Mutations at the interface between a nanobody and a DUF7668 protein

The target is a DUF7668 domain-containing protein from Pseudoalteromonas, possibly a single domain of it: MDAIKDIENEHPIASHWRPIIKRAVDAFSQNDFGLSTPIENIKPIPVDIALANKSYVSDYGEVLISLPEDTWETSCARWMGDYWQIIVDLFTENEGRSDLVLNGRVMVKNGNISLEIGLIYVP

The starting nanobody, numbered sequentially rather than by an antibody scheme, is: EVQLVESGGGLVQAGGSLRLSCAASGSTSLLLLMGWYRQAPGKQRVVVASITHRGRTYYSNSVKGRFTISRDNAKNTVYLQMNSLKPEDTAVYYCWLLDPDFNLYWGQGTQVTVSS

Computed backbone of the complex, before any changes:
């Protein structure tokens, strides 16, 4: 599934972005919200964003788990003209599918993917 | 482009109340998420409360039942009503917001001091 440039509608997350997003969430599931070991294709996470996300998940009261394949059925991307906005449904140990989402941006320049991690929150 | 103007901090006795406000100016778009973080001396900045454009709220466990977040979408303003204040609530309170393009903005902070 390729990325779709459609400013009017949301679409599934492109298949080749999914492993990159999964690696970020795997780190968050290990309480590494700052990506202390850099991950290829992911921009460094500002300290304030990392602390905000750690605090939010802690106060939510659940433990994040690795993204299951089910997330790709409901997670979405929207073309914003210069980048894709993504919303990824997050899963937790006791709930499975949770109320938490991760937002972010994907930019593609000359075939090179850059994922910018945003906030984890309840929409 | 977006500027945050915070107000309402100050000195209050334990058990008292304060109301913080934060107005976002320069934006023409609906703000997706607004909220408050606080930073006590020598501590990390931690979440206090957030509210979505649809009015869904979230509170840290330390403030549930005492603090109330609200927003006025017409004014792009978020409020934090802080009741039953404790010395442990002493911190710099930072307003923050997320716009529809996922730009994150922080205010300059307002000091809240709760004396015993």
């Amino acid at each position: 599934m390729d990325a779709i440039k459609d400013i009017e509608n949301e679409h599934p997350i492109a298949s080749h972005w999914r492993p990159i997003i999964k690696r970020a969430v795997d780190a968050f599931s290990q309480n590494d919200f700052g990506l202390s070991t850099p991950i290829e294709n992911i921009k460094p996470i500002p300290v304030d964003i990392a602390l905000a996300n750690k605090s939010y998940v802690s106060d939510y009261g659940e433990v994040l788990i690795s993204l299951p394949e089910d997330t790709w059925e409901t997670s979405c991307a929207r073309w914003m003209g210069d980048y894709w906005q993504i919303i990824v449904d997050l899963f937790t140990e006791n709930e499975g599918r949770s109320d938490l989402v991760l937002n972010g941006r994907v930019m593609v320049k000359n075939g090179n993917i850059s994922l910018e991690i945003g906030l984890i929150y309840v929409p | 482009e977006v500027q945050l103007v915070e107000s309402g901090g100050g000195l209050v006795q334990a058990g008292g109340s304060l109301r913080l406000s934060c107005a976002a100016s320069g934006s023409t778009s609906l703000l997706l998420l607004m909220g408050w973080y606080r930073q006590a001396p020598g501590k990390q900045r931690v979440v206090v409360a957030s509210i979505t454009h649809r009015g869904r709220t979230y509170y840290s466990n330390s403030v549930k039942g005492r603090f109330t977040i609200s927003r006025d979408n017409a004014k792009n303003t978020v409020y934090l009503q802080m009741n039953s204040l404790k010395p442990e609530d002493t911190a710099v309170y930072y307003c923050w917001l997320l716009d529809p393009d996922f730009n994150l903005y922080w205010g300059q902070g307002t000091q809240v001091t709760v004396s015993s």

All structures and effects described here are computed from predicted interfaces, and none has been measured.

The first mutant, p.Thr52Ser in CDR2, leaves computed binding about the same. Thr52 rests against the target's terminal Pro123, which serine, lacking the methyl group, only grazes. Elsewhere, the binder's Phe102 gains a contact while its Leu98 and Trp106 each lose one. The starting design remains the parent.

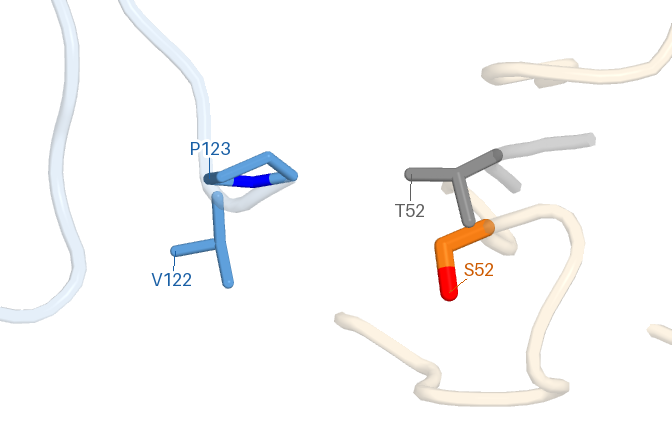
Close-up of p.Thr52Ser near target Val122 and Pro123, with the old side chain in gray, the new one in orange and target residues in blue. Throughout, dashed lines are the polar contacts of just the one model drawn; only those that persist from model to model count as bonds in the text.

With p.Tyr58Trp, also in CDR2, computed binding goes down. Tyr58 lies against the target's helical residues Tyr56, Asp59 and Tyr60 and hydrogen bonds to the backbone of the latter two. Tryptophan is bulkier and has no hydroxyl, so it may fit poorly, but the mutant cannot be placed reliably enough to tell.

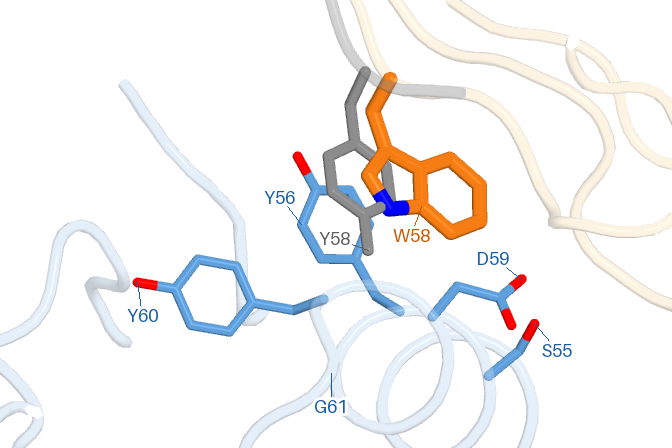
The p.Tyr58Trp site with target Tyr56, Asp59 and Tyr60.

The mutant p.Thr52Ser/p.Pro100Glu/p.Asp101Glu is a far better predicted binder and becomes the parent. In CDR3, Pro100 only brushes target Gln85, whereas Glu100 hydrogen bonds to it through its own backbone. Glu101 keeps the backbone hydrogen bond that Asp101 makes to target Arg105 and adds one to Tyr83. Since these bonds use the binder's main chain, loop shape may matter more than added charge. Ser52 makes little contact and was neutral alone, which points to the CDR3 pair without singling out either mutation.

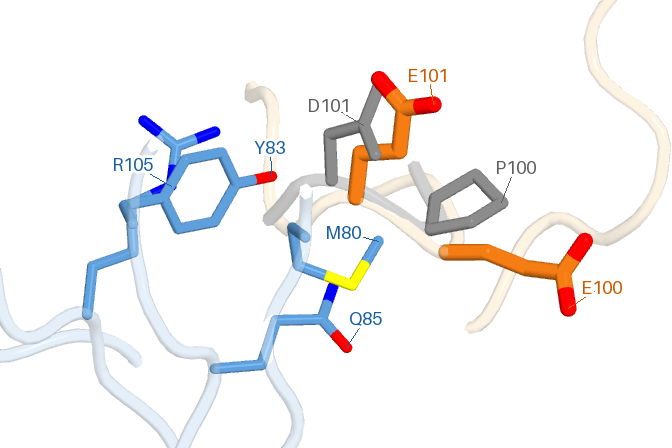
The mutations p.Pro100Glu and p.Asp101Glu with target Met80, Tyr83, Gln85 and Arg105.

Introducing p.Phe102Asn into CDR3 sends computed binding sharply down. The phenylalanine ring covers target Gln85, Asn103 and Gly104 on the strands. Asparagine instead hydrogen bonds to target Asn103 and leans on Arg105. In this parent, the polar contact apparently cannot make up for the surface the ring covered.

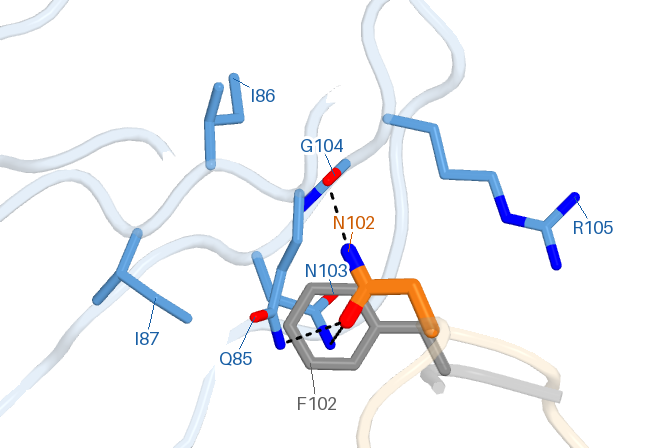
The p.Phe102Asn site with target Gln85, Asn103, Gly104 and Arg105.

The combination p.Leu32Tyr/p.Ser50Ala/p.Ser52Thr yields a much poorer predicted binder. In the parent, all three residues are marginal: Leu32 of CDR1 skims target Tyr121, Ser50 of CDR2 skims Tyr56, and Ser52 skims Val122 and Pro123. The mutant has no trustworthy placement, so contacts do not explain the loss, and no single mutation can be blamed.

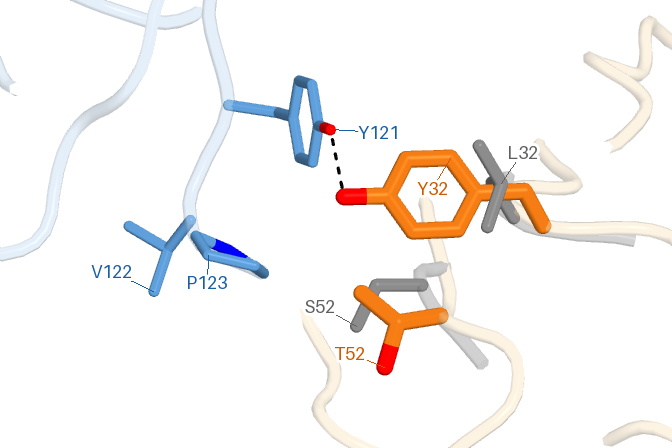
The mutations p.Leu32Tyr and p.Ser52Thr with target Tyr121, Val122 and Pro123.

Computed binding goes down with p.Arg56Ser in CDR2. The long arginine side chain packs against target Val122, while serine hardly reaches it or Pro123. Length therefore seems useful here for staying in touch with the end of the target chain.

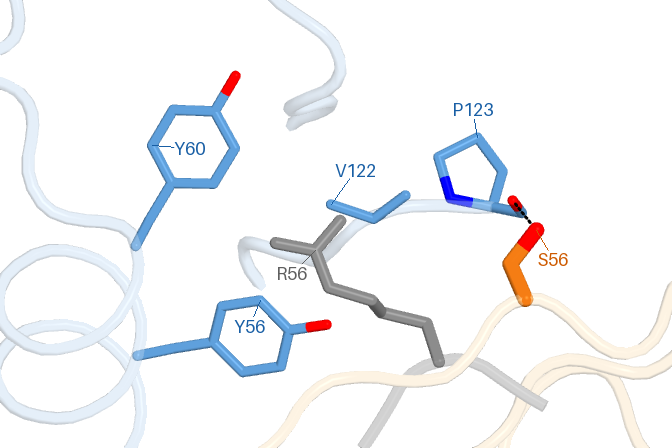
The p.Arg56Ser site with target Tyr56, Tyr60, Val122 and Pro123.

The p.Phe102Lys mutant is a far poorer predicted binder, and its position on the target is uncertain. A flexible, positive side chain replaces the ring that covers target Gln85, Asn103 and Gly104, and it might be repelled by nearby Arg105. Together with the asparagine result, this suggests that the present parent depends on the ring's packing.

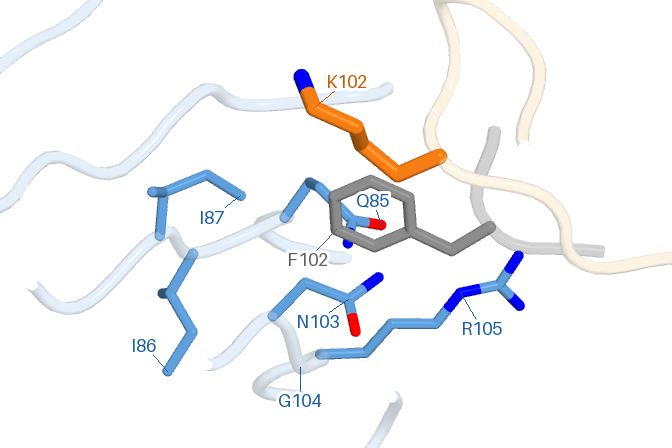
The p.Phe102Lys site with target Gln85, Asn103, Gly104 and Arg105.

With p.Leu98Tyr in CDR3, computed binding goes up, and the mutant becomes the parent. Leu98 packs only against target Leu119. Tyrosine retains that contact, extends onto target Asn103, and hydrogen bonds to both Asn103 and the Leu119 backbone. A ring with a polar tip seems well suited to strands that mix hydrophobic and polar groups. The interface also shifts: the binder's Ser50 gains a hydrogen bond to target Tyr56, while Glu100 and Glu101 lose their backbone bonds to Gln85 and Tyr83, respectively.

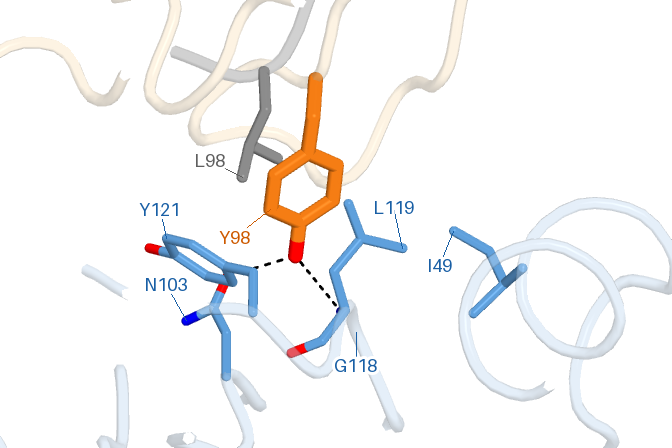
The p.Leu98Tyr site with target Asn103, Gly118, Leu119 and Tyr121.

Made in this new parent, p.Phe102Asn gives a better predicted binder and is carried forward. Phe102 now lies across target Asn103 to Arg105 and Glu116 to Gly118, no longer on Gln85. Asparagine keeps the Arg105 contact and hydrogen bonds to the backbone of target Ile117, while the binder's Tyr37 gains packing on Ala52. The same mutation was strongly unfavorable earlier, and the two parents differ only at position 98. Tyr98 plausibly takes over the anchoring of the loop, freeing residue 102 to serve as a polar partner.

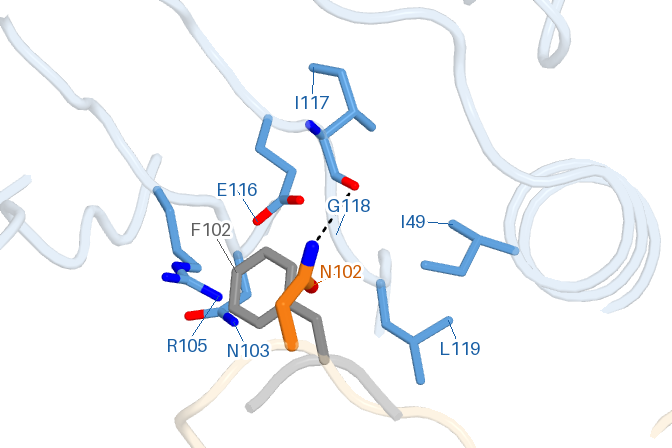
The p.Phe102Asn site with target Asn103, Arg105, Glu116 and Ile117.

Computed binding goes up with p.Leu33Ala in CDR1, which is also kept. Leucine and alanine both pack against target Tyr121, so the contacts offer no clear explanation. The smaller side chain may ease crowding around that ring, which the binder's Tyr98 also touches in the mutant.

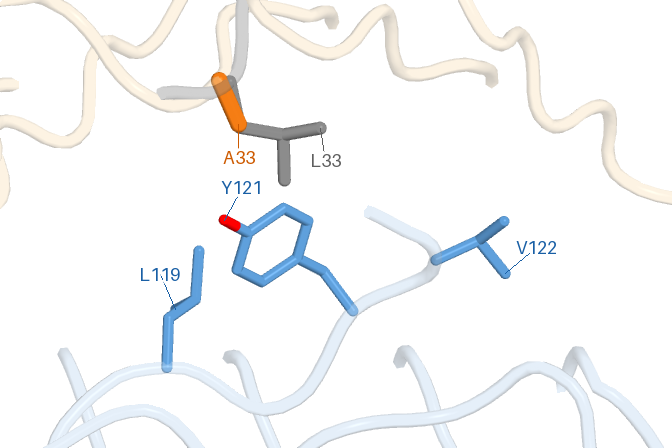
The p.Leu33Ala site with target Leu119, Tyr121 and Val122.

The p.Leu104His mutant, altered in CDR3, is a much poorer predicted binder. Leu104 sits against target Asp48 and Ile49 on a helix. Histidine hydrogen bonds to Asp48 and touches Pro46, but leaves Ile49. Despite some new packing elsewhere, the framework residues Tyr37 and Val47 lose their hydrogen bonds to target Ala52 and Ser55. A polar ring thus appears to be a poor exchange for leucine's hydrophobic fit, and may unsettle the binder along the helix.

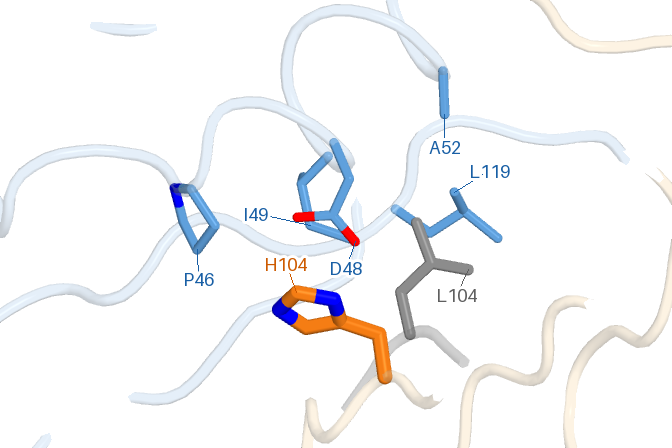
The p.Leu104His site with target Pro46, Asp48, Ile49 and Ala52.

With p.Tyr58Leu, computed binding drops steeply. In this parent, Tyr58 packs against target Tyr56, Tyr60 and Val122, and hydrogen bonds to Asp59 as well as to the backbone of Asp59 and Tyr60. Leucine still packs on the helix but makes none of these bonds and misses Val122. The binder's Tyr37 also loses its bond to the target Ala52 backbone. Hydrophobic contact alone seems insufficient here.

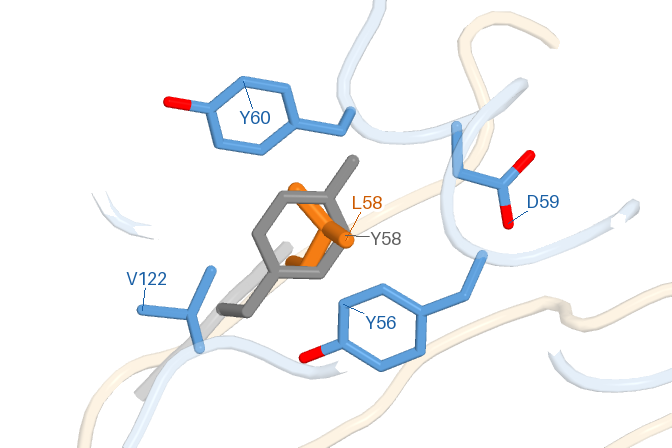
The p.Tyr58Leu site with target Tyr56, Asp59, Tyr60 and Val122.

The p.Tyr58Arg mutant is a far poorer predicted binder. Although arginine could in principle pair with target Asp59, it only packs against Tyr56 and Tyr60, reproducing none of the tyrosine's hydrogen bonds. The binder's Ser60 loses its bond to Asp59, its Tyr37 the bond to Ala52, and its Arg56 the contact with Asp99. Flexible donors apparently cannot stand in for a hydroxyl held by a rigid ring.

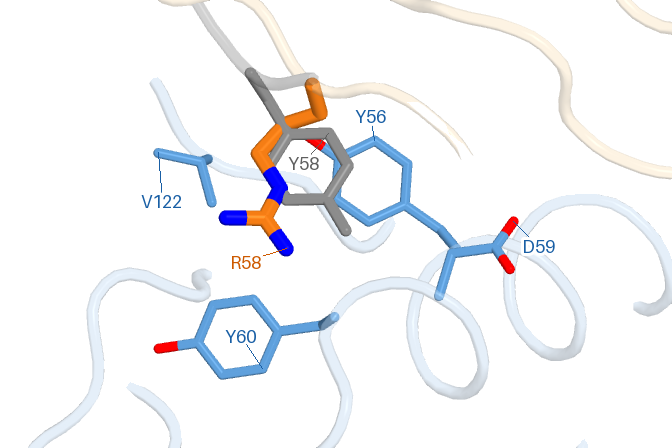
The p.Tyr58Arg site with target Tyr56, Asp59, Tyr60 and Val122.

For p.Tyr59Ser/p.Tyr98Arg/p.Asn102Thr, computed binding goes far down, and no dependable complex emerges. The binder's Tyr59 in CDR2 makes only glancing contact with target Asp59. Tyr98, by contrast, spans target Asn103, Gly118, Leu119 and Tyr121, and Asn102 bonds to the Ile117 backbone. Loss of the Tyr98 ring is a plausible cause, but the three mutations cannot be separated.

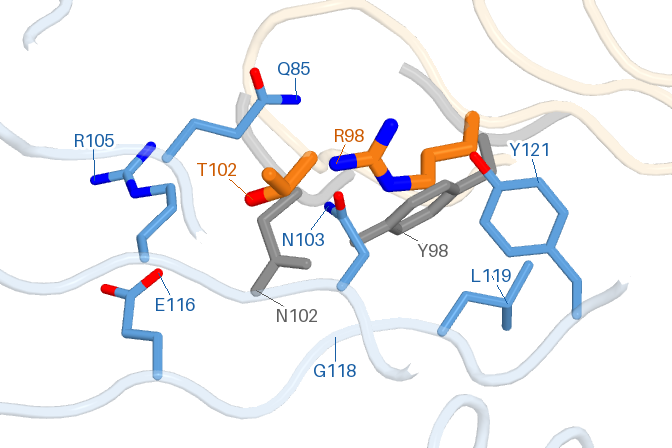
The mutations p.Tyr98Arg and p.Asn102Thr, laid onto the parent's pose, with target Asn103, Arg105, Leu119 and Tyr121.

Lengthening the amide with p.Asn102Gln makes little difference to computed binding, and the parent is retained. Glutamine still packs on target Arg105, but hydrogen bonds to the backbone of Arg105 and Glu116 instead of Ile117. The binder's Glu101 trades its backbone bond to Arg105 for a salt bridge, while Glu100 and Trp106 lose bonds to target Tyr83 and Asp48. These changes appear to cancel, suggesting that either amide can find a backbone partner when Tyr98 is present.

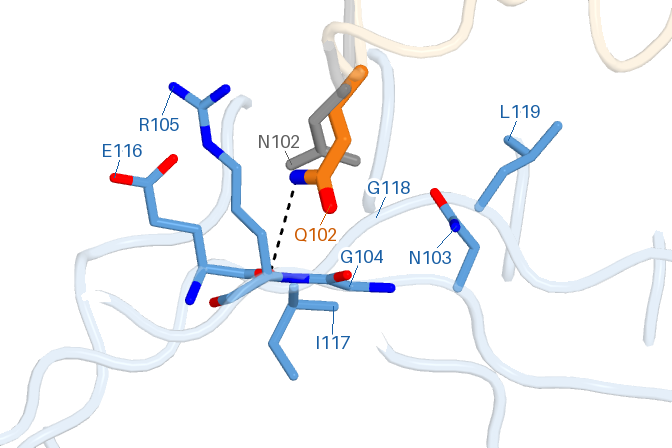
The p.Asn102Gln site with target Gly104, Arg105, Glu116 and Ile117.

The p.Tyr58His mutant is a much poorer predicted binder. Histidine packs against target Tyr56 and Asp59, but loses Tyr60, Val122 and the tyrosine's hydrogen bonds. The binder's Ser60 also releases Asp59, and its Arg56 and Glu100 lose contacts with target Asp99 and Tyr83. Histidine is aromatic and polar but probably too short. As with tryptophan, leucine and arginine, what seems to be missing is tyrosine's particular shape and hydroxyl position.

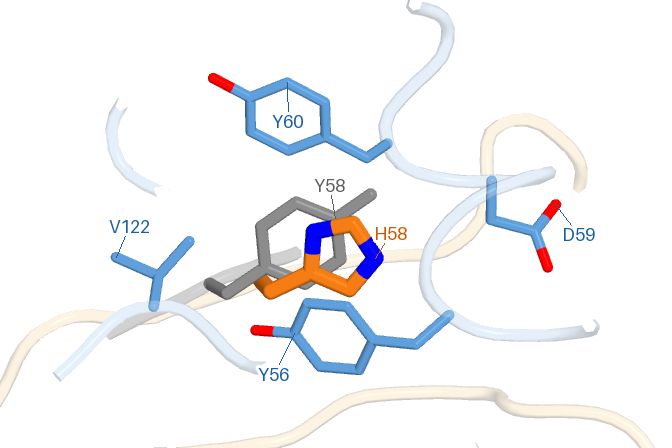
The p.Tyr58His site with target Tyr56, Asp59, Tyr60 and Val122.

The best design overall is p.Leu33Ala/p.Thr52Ser/p.Leu98Tyr/p.Pro100Glu/p.Asp101Glu/p.Phe102Asn, a far better predicted binder than the starting nanobody, with a confidently modelled interface.

Its sequence is: EVQLVESGGGLVQAGGSLRLSCAASGSTSLLLAMGWYRQAPGKQRVVVASISHRGRTYYSNSVKGRFTISRDNAKNTVYLQMNSLKPEDTAVYYCWLYDEENNLYWGQGTQVTVSS

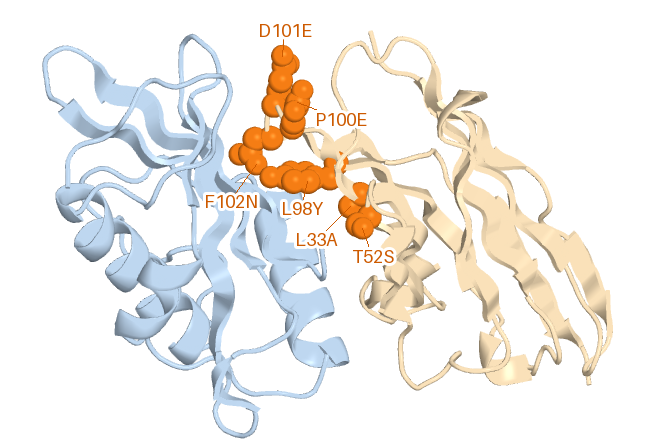
The whole final complex, with the target in pale blue, the binder in pale orange and the side chains that differ from the start as orange spheres.

Against this target, the predictions favor a binder anchored by two tyrosines that both pack and hydrogen bond. Tyr58 engages target Tyr56, Asp59 and Tyr60, while Tyr98 bridges Asn103 and Leu119 on the strands. Around them, the models prefer hydrophobic Leu104 against target Ile49, a long Arg56 that reaches Val122 and Pro123 and in the final design forms a salt bridge with Asp99, and a small Ala33 beside Tyr121. The binder's framework residues Tyr37 and Val47 add hydrogen bonds to target Ala52 and Ser55.

In CDR3, the predictions favor glutamates at 100 and 101, tested only together, whose backbones bond to target Tyr83 and Arg105. Position 102 is best given phenylalanine, among the residues tried, while 98 is leucine, but prefers asparagine or glutamine once 98 is tyrosine. Position 52 appears to accept serine or threonine. The predictions weigh against replacing Tyr58, shortening Arg56 to serine, placing histidine at 104, and removing the ring at 102 without Tyr98 in place.